The target is a YopX protein domain-containing protein. The site on it combines a largely nonpolar helical surface with a neighbouring stretch of strand, and has acidic residues along one side.

Target sequence: MTADEEKLKYIDDLEIIGIGESIHLFIDGLNCLVRRVDLGHLCGYVELPIDYTGDYESIECHGCITYYGRDDEIFPTNGFYIGFDTAHYTDWNPWMTFTSVETYKDFGFVVTELVKIAKQVKAGIS

Starting nanobody (VHH): DVQLQESGGGLVQAGGSLRLSCAASGSIDDFFVMGWWRQAPGKEREFVARIINGEATKLADSVKGRFTISIDSAENTLALQMNRLKPEDTAVYYCFALRYGSYWGQGTQVTVSS

In silico complex, binder last:
């Protein structure tokens, strides 16, 4: 897929979730969030339930877990969230000049990753 | 594998109304996003409307005030109510759904005559 085709995917995806927007999802009973940051790429987050005892750093996802935190206005609860982004060197992004191998990671991609993360989080509940 | 089937298209006079439906295999309440895109001959596909979690709606500026998107859980369908139709609304309308992947219907033709 060319860089122009990736840009078209990005433009279409802005109609689902626009710049600065956040969409709350419930996946396997867990609070999740997809956010499009001001730079234009998407991030995904999953709340760690209070009874989670696993090692969130070992959770497998796109580019690994790169966020751990709480108390951000964008989150629907006061719990701790883990998250990942789609701004890695293999990801097409509107703010970077890339070669020809990068792919845009759209809303559907992020939701699919959140499902995978949620399953791993659920497995970490004692 | 999700299958989407549009219906309700047809020929209508300008100012008229049509209601499109999209039936999904499986429960429609399981989709995170559903929506409608359209494509007129010789033009790029364009956004019409989408609904997230069955609640959060967005419509294209060109159809605001005329079109309404909704989910009918009892009928297990996504609907697009199109009122005060204009010739510019003539297009093939495609149903879109997202759960663990993105799925598109085959489209239904809407033709608005003056």

Residues are numbered sequentially along each chain, not by an antibody scheme. All structures and effects of sequence changes are computed predictions, not measurements.

At the start, binder F32 and V33 in CDR1, I52 in CDR2, and F96, L98 and Y100 in CDR3 cover nonpolar target residues including I16, I23, L25, F107 and V111. Binder R50, N53 and K58 hydrogen-bond to the target backbone, while framework R45 pairs with target D12. Each step changes the parent sequence, the best design so far.

## Step 1

R to T at position 50, I to M at position 52 and L to W at position 98 together decrease predicted affinity sharply. In the parent sequence, binder R50 bonds to the backbone of target I16, while the other two residues cover target I23, F107, G108 and V111. The variant cannot be placed reliably, so the cause is unresolved.

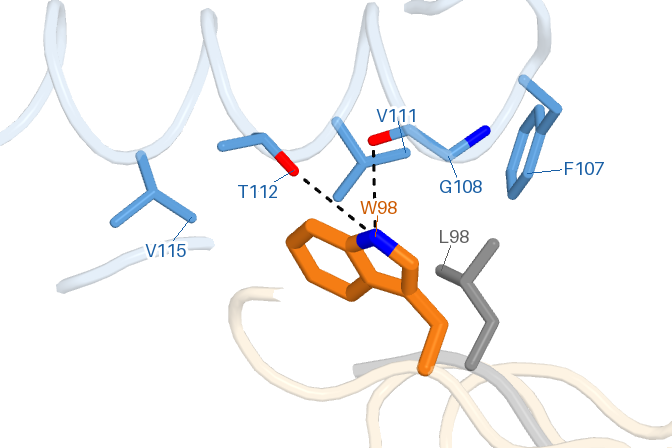
L to W at position 98, with the old side chain gray, the new one orange, and target F107, G108, V111, T112 and V115 blue. In every panel, a dashed line is a polar contact in that particular model; the description keeps to bonds found in a majority of the models.

## Step 2

With L to Q at position 98 in CDR3, predicted affinity increases, and the change is kept. Leucine lies against target F107, G108 and V111, whereas glutamine hydrogen-bonds to target D106 and the G108 backbone. Its amide probably satisfies polar groups that leucine cannot. The binder also shifts: its F32 leaves target L25 and I27, and its R50 gains a salt bridge to target E21.

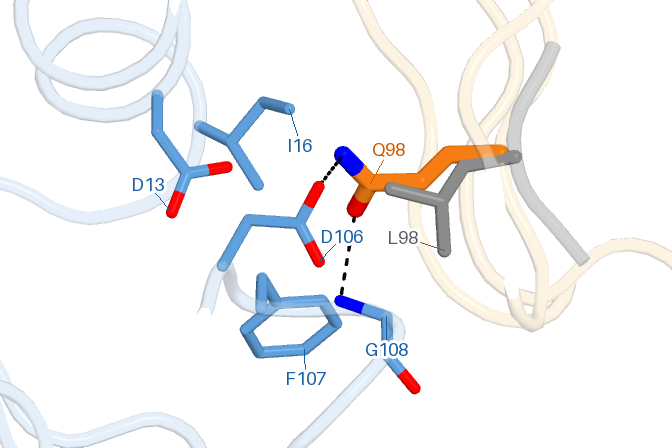
L to Q at position 98 near target D106, F107 and G108, with the old binder overlaid on the new pose.

## Step 3

F to G at position 32, R to Q at position 50 and Y to N at position 100 bring a large decrease in predicted affinity. No dependable binding mode emerges. The changes remove aromatic rings from the target helix around T112 and the charge that pairs with target E21, and any of these losses could matter.

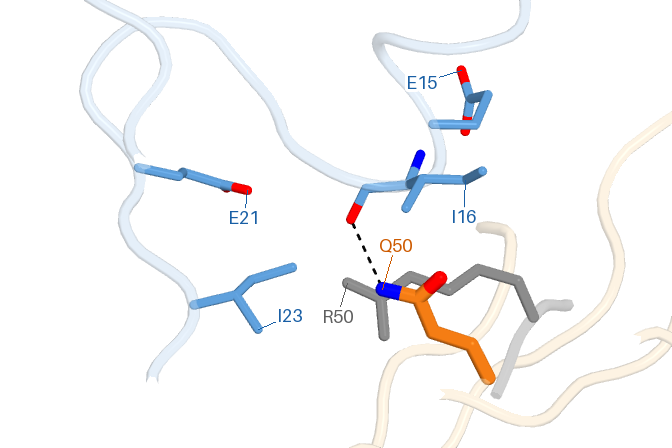
R to Q at position 50 beside target E15, I16, E21 and I23.

## Step 4

After I to F at position 52 in CDR2, predicted affinity decreases steeply. The ring keeps isoleucine's contacts with target I23 and F107 and adds L25. However, binder R50 loses its salt bridge to target E21, and binder K58 its bond to the target E15 backbone. The extra bulk may disturb these nearby polar interactions.

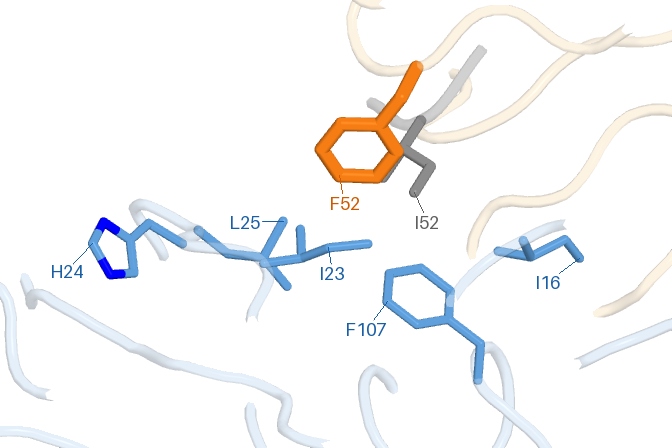
I to F at position 52 among target I23, L25 and F107.

## Step 5

F to L at position 32 in CDR1 leaves predicted affinity about the same, and the parent sequence stands. Phenylalanine touches target G108, V111 and T112, while leucine touches F107 and V111. A different hydrophobic side chain appears able to serve on this helix.

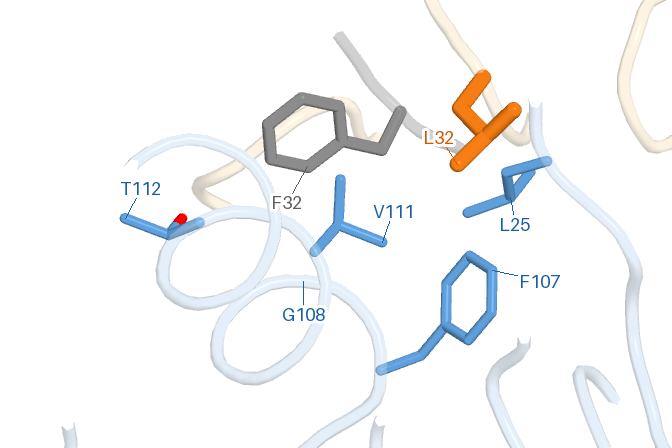
F to L at position 32 beside target F107, G108, V111 and T112.

## Step 6

V to I at position 33, I to S at position 52 and G to A at position 54 increase predicted affinity, and all are carried forward. In a shifted pose, binder I33 trades target I16 for I23 while keeping F107. Binder S52 exchanges nonpolar packing for a hydrogen bond to the target H24 backbone. Binder A54 rests on target H24, L25 and F26, where glycine had no stable contact. Small side chains may let CDR2 fit the strand closely, although no single change can be credited.

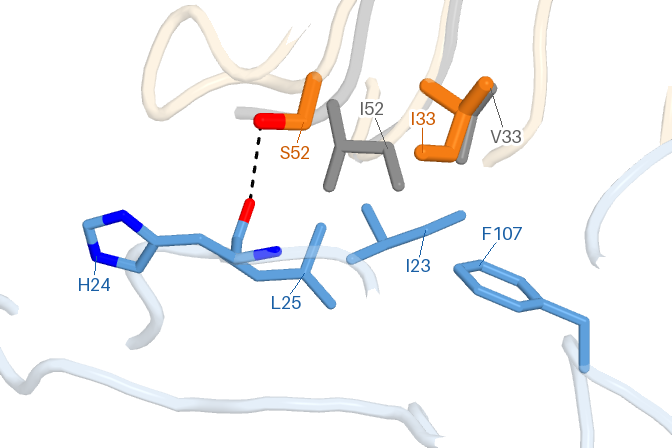
I to S at position 52 and V to I at position 33 near target I23, H24, L25 and F107, with the old binder overlaid on the new pose.

## Step 7

With D to S at position 29, F to Y at position 32 and A to G at position 54, predicted affinity decreases greatly. Binder position 29 has no lasting contact in either form, and tyrosine keeps phenylalanine's contacts with target I27 and V111. Glycine only grazes target H24, L25 and F26, making the lost methyl group a plausible cause.

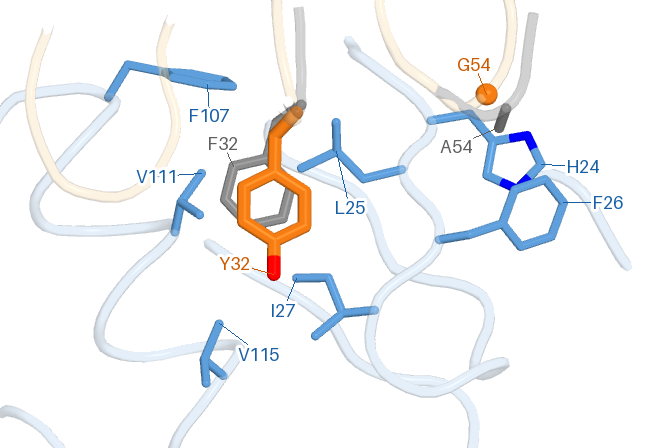
F to Y at position 32 and A to G at position 54 near target H24 to I27 and V111.

## Step 8

R to Y at position 50, S to E at position 52 and A to V at position 54 decrease predicted affinity sharply. The model finds no convincing arrangement. These CDR2 changes remove the partner of target E21 and the hydroxyl bonded to the target H24 backbone. Added bulk and a negative charge near acidic residues may also interfere.

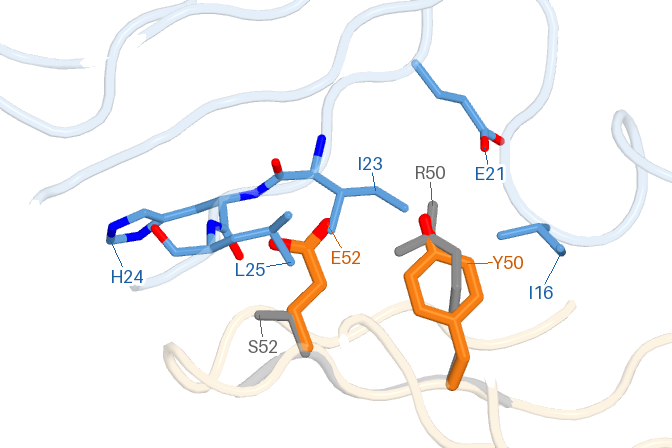
R to Y at position 50 and S to E at position 52 near target E21, I23 and H24, with the variant overlaid on the earlier pose.

## Step 9

S to G at position 52, N to H at position 53 and Y to F at position 100 produce a large decrease in predicted affinity. In the parent sequence, binder S52 and N53 bond to the backbone of target H24 and F26, and binder Y100 covers target V111, T112 and V115. Losing the strand bonds could be responsible, but the variant's placement is too uncertain to tell.

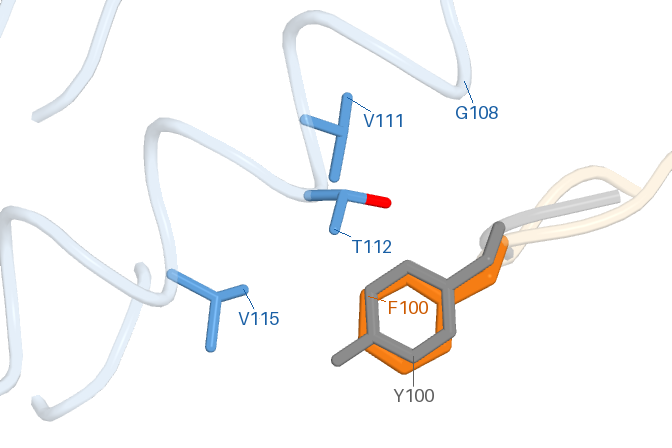
Y to F at position 100 beside target G108, V111, T112 and V115.

## Step 10

For F to Y at position 32 alone, predicted affinity is essentially unchanged, so phenylalanine stays. Both rings lie against target I27 and V111. The hydroxyl seems tolerated, which suggests that the decrease in step 7 involves the other changes, most plausibly the loss of binder A54.

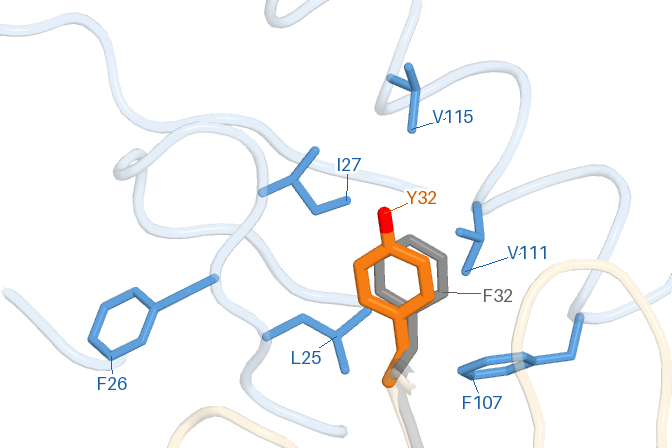
F to Y at position 32 among target L25, I27, F107 and V111.

## Step 11

With I to F at position 33 and F to L at position 96, predicted affinity increases, giving a new parent sequence. Binder F33 reaches target I16 as well as I23 and F107, while binder L96 in CDR3 keeps the contact with target I16. Framework W37 and W104 gain interactions with target E15. The larger ring may fill this nonpolar patch better, with leucine making room, but the changes are not tested separately.

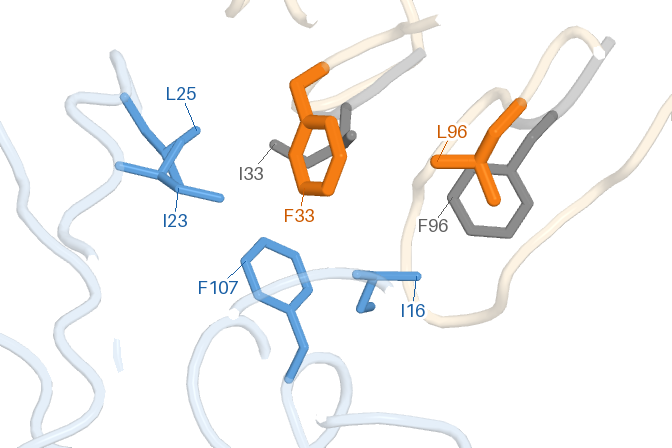
I to F at position 33 and F to L at position 96 near target I16, I23, L25 and F107.

## Step 12

F to S at position 33, A to Y at position 54 and A to N at position 56 decrease predicted affinity greatly. No reliable complex is modelled. Serine probably cannot replace the ring against target I16, I23 and F107, and tyrosine may crowd the strand. Binder A56 had only brushed target H24.

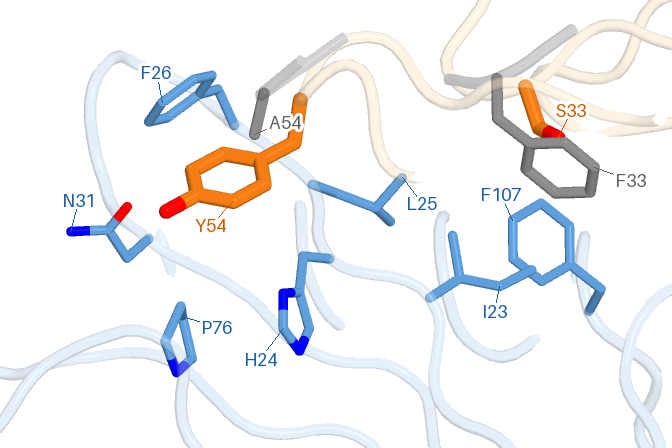
A to Y at position 54 and F to S at position 33 near target I23 to F26 and F107.

## Step 13

After N to Y at position 53 and K to R at position 58, predicted affinity decreases steeply. Tyrosine hardly reaches target F26 and lacks asparagine's bond to its backbone. Arginine keeps lysine's charge but not its salt bridge to target E21, suggesting that geometry matters as well as charge.

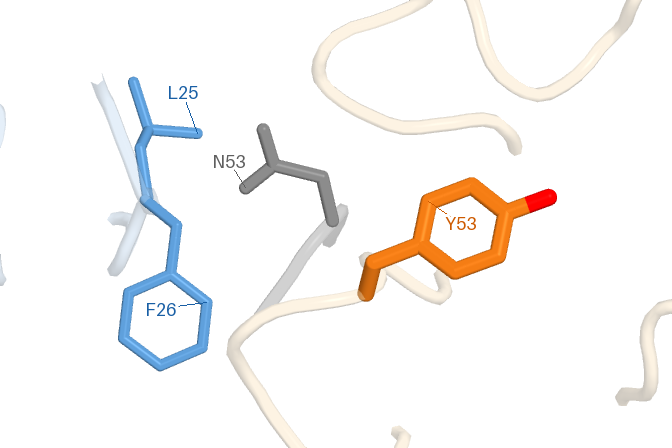
N to Y at position 53 beside target L25 and F26.

## Step 14

N to G at position 53 and Y to W at position 100 decrease predicted affinity. Tryptophan extends the contact with target V111 and T112 to V115, but glycine gives up the bond to the target F26 backbone. Binder R50 also loses its salt bridge to target E21. The added packing apparently does not offset these polar losses.

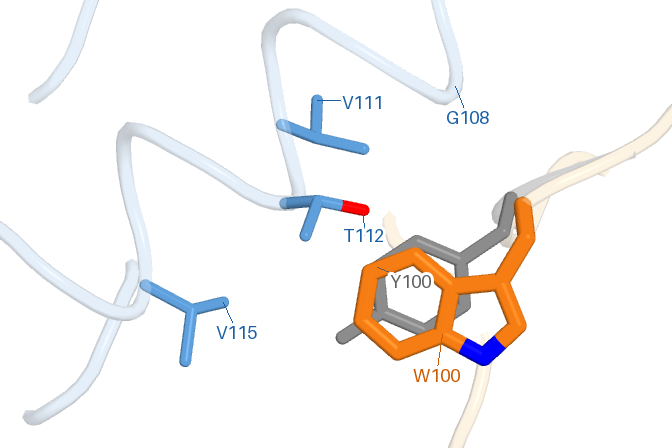
Y to W at position 100 beside target G108, V111, T112 and V115.

## Step 15

F to E at position 32 causes a large decrease in predicted affinity. Phenylalanine sits among target L25, I27, F107 and V111, and with glutamate the binder has no well-defined placement. Since leucine and tyrosine are tolerated in earlier parent sequences, the likely problem is burying a charge in a nonpolar patch.

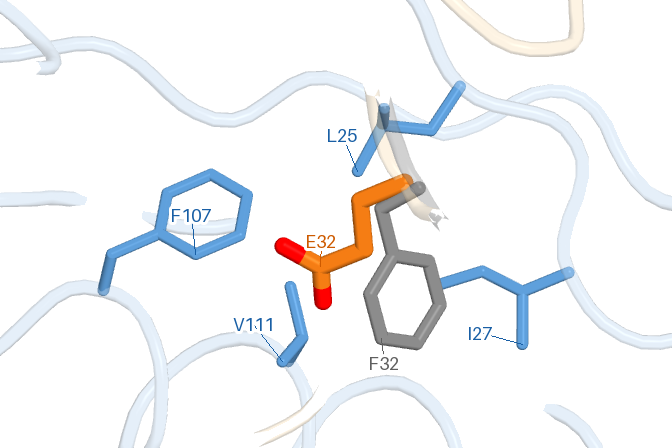
F to E at position 32 among target L25, I27, F107 and V111, with the variant overlaid on the earlier pose.

## Step 16

With F to L at position 33, L to F at position 96 and Y to R at position 100, predicted affinity decreases. Neither binder L33 nor F96 maintains contact with target I16. Arginine only skims target T112, where tyrosine covered V111 and T112. Poorer coverage of these surfaces may explain the result.

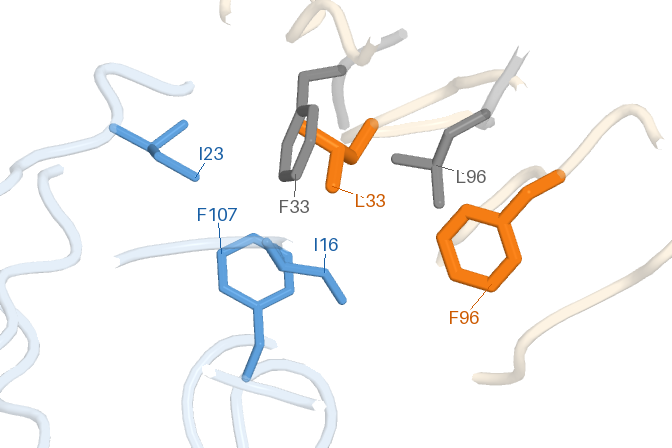
F to L at position 33 and L to F at position 96 near target I16, I23 and F107.

## Step 17

R to L at position 50, A to M at position 56 and L to A at position 96 decrease predicted affinity sharply. The binder shifts, and its L50 meets target F107 instead of bonding to E21 and the S22 backbone. Binder A96 loses target I16. Methionine gains contacts along target S22, I23 and H24, apparently without compensating.

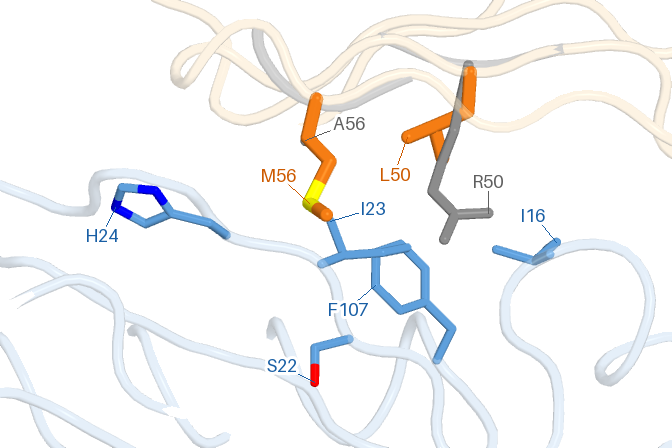
R to L at position 50 and A to M at position 56 near target S22, I23, H24 and F107, with the old binder overlaid on the new pose.

## Step 18

For F to Y at position 32, S to I at position 52 and Q to M at position 98, predicted affinity decreases greatly. The variant has no trustworthy pose. Isoleucine cannot make serine's bond to the target H24 backbone, and methionine replaces an amide lying against target I16 and F107. These changes are likelier causes than the tyrosine, which was neutral alone.

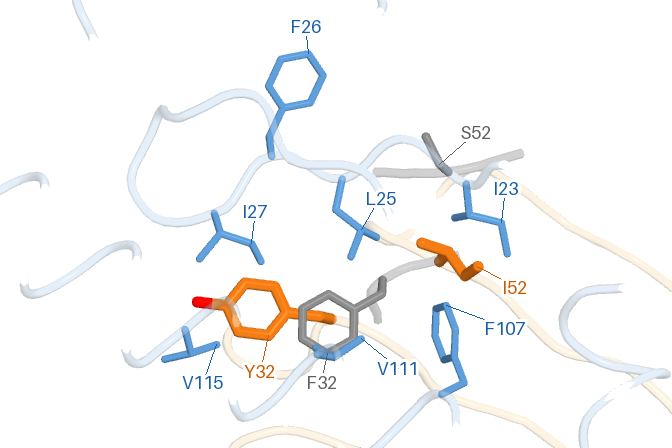
F to Y at position 32 and S to I at position 52 near target I23, L25, I27, F107 and V111.

## The resulting design

The best design comes from step 11, with a large increase in predicted affinity over the start and a confidently modelled interface. It carries Q98 from step 2, S52 and A54 from step 6, and F33 and L96 from step 11.

Final sequence: DVQLQESGGGLVQAGGSLRLSCAASGSIDDFFFMGWWRQAPGKEREFVARISNAEATKLADSVKGRFTISIDSAENTLALQMNRLKPEDTAVYYCLAQRYGSYWGQGTQVTVSS

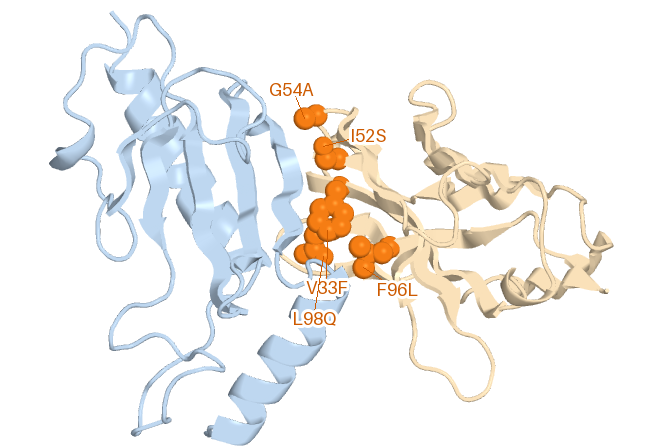
The whole final complex, with the target pale blue, the binder pale orange and side chains that differ from the start as orange spheres.

The predictions favor a hydrophobic centre on the binder. Position 32 suits phenylalanine against target L25, I27, F107 and V111, with leucine or tyrosine tolerated in earlier designs. Binder F33 paired with L96 covers target I16, and an aromatic Y100 lies along the target helix. At binder position 98, glutamine is favored over leucine, although its initial hydrogen bonds do not persist in the final model.

Along the target strand, the favored binder has small hydrogen-bonding residues at S52 and N53, a compact A54, and positive R50 and K58 facing target E21. These preferences, like those at positions 33, 96 and 100, rest mostly on combined changes. The predictions argue against a negative charge at position 32, bulk at position 52, and giving up strand hydrogen bonds or salt bridges for extra nonpolar contact.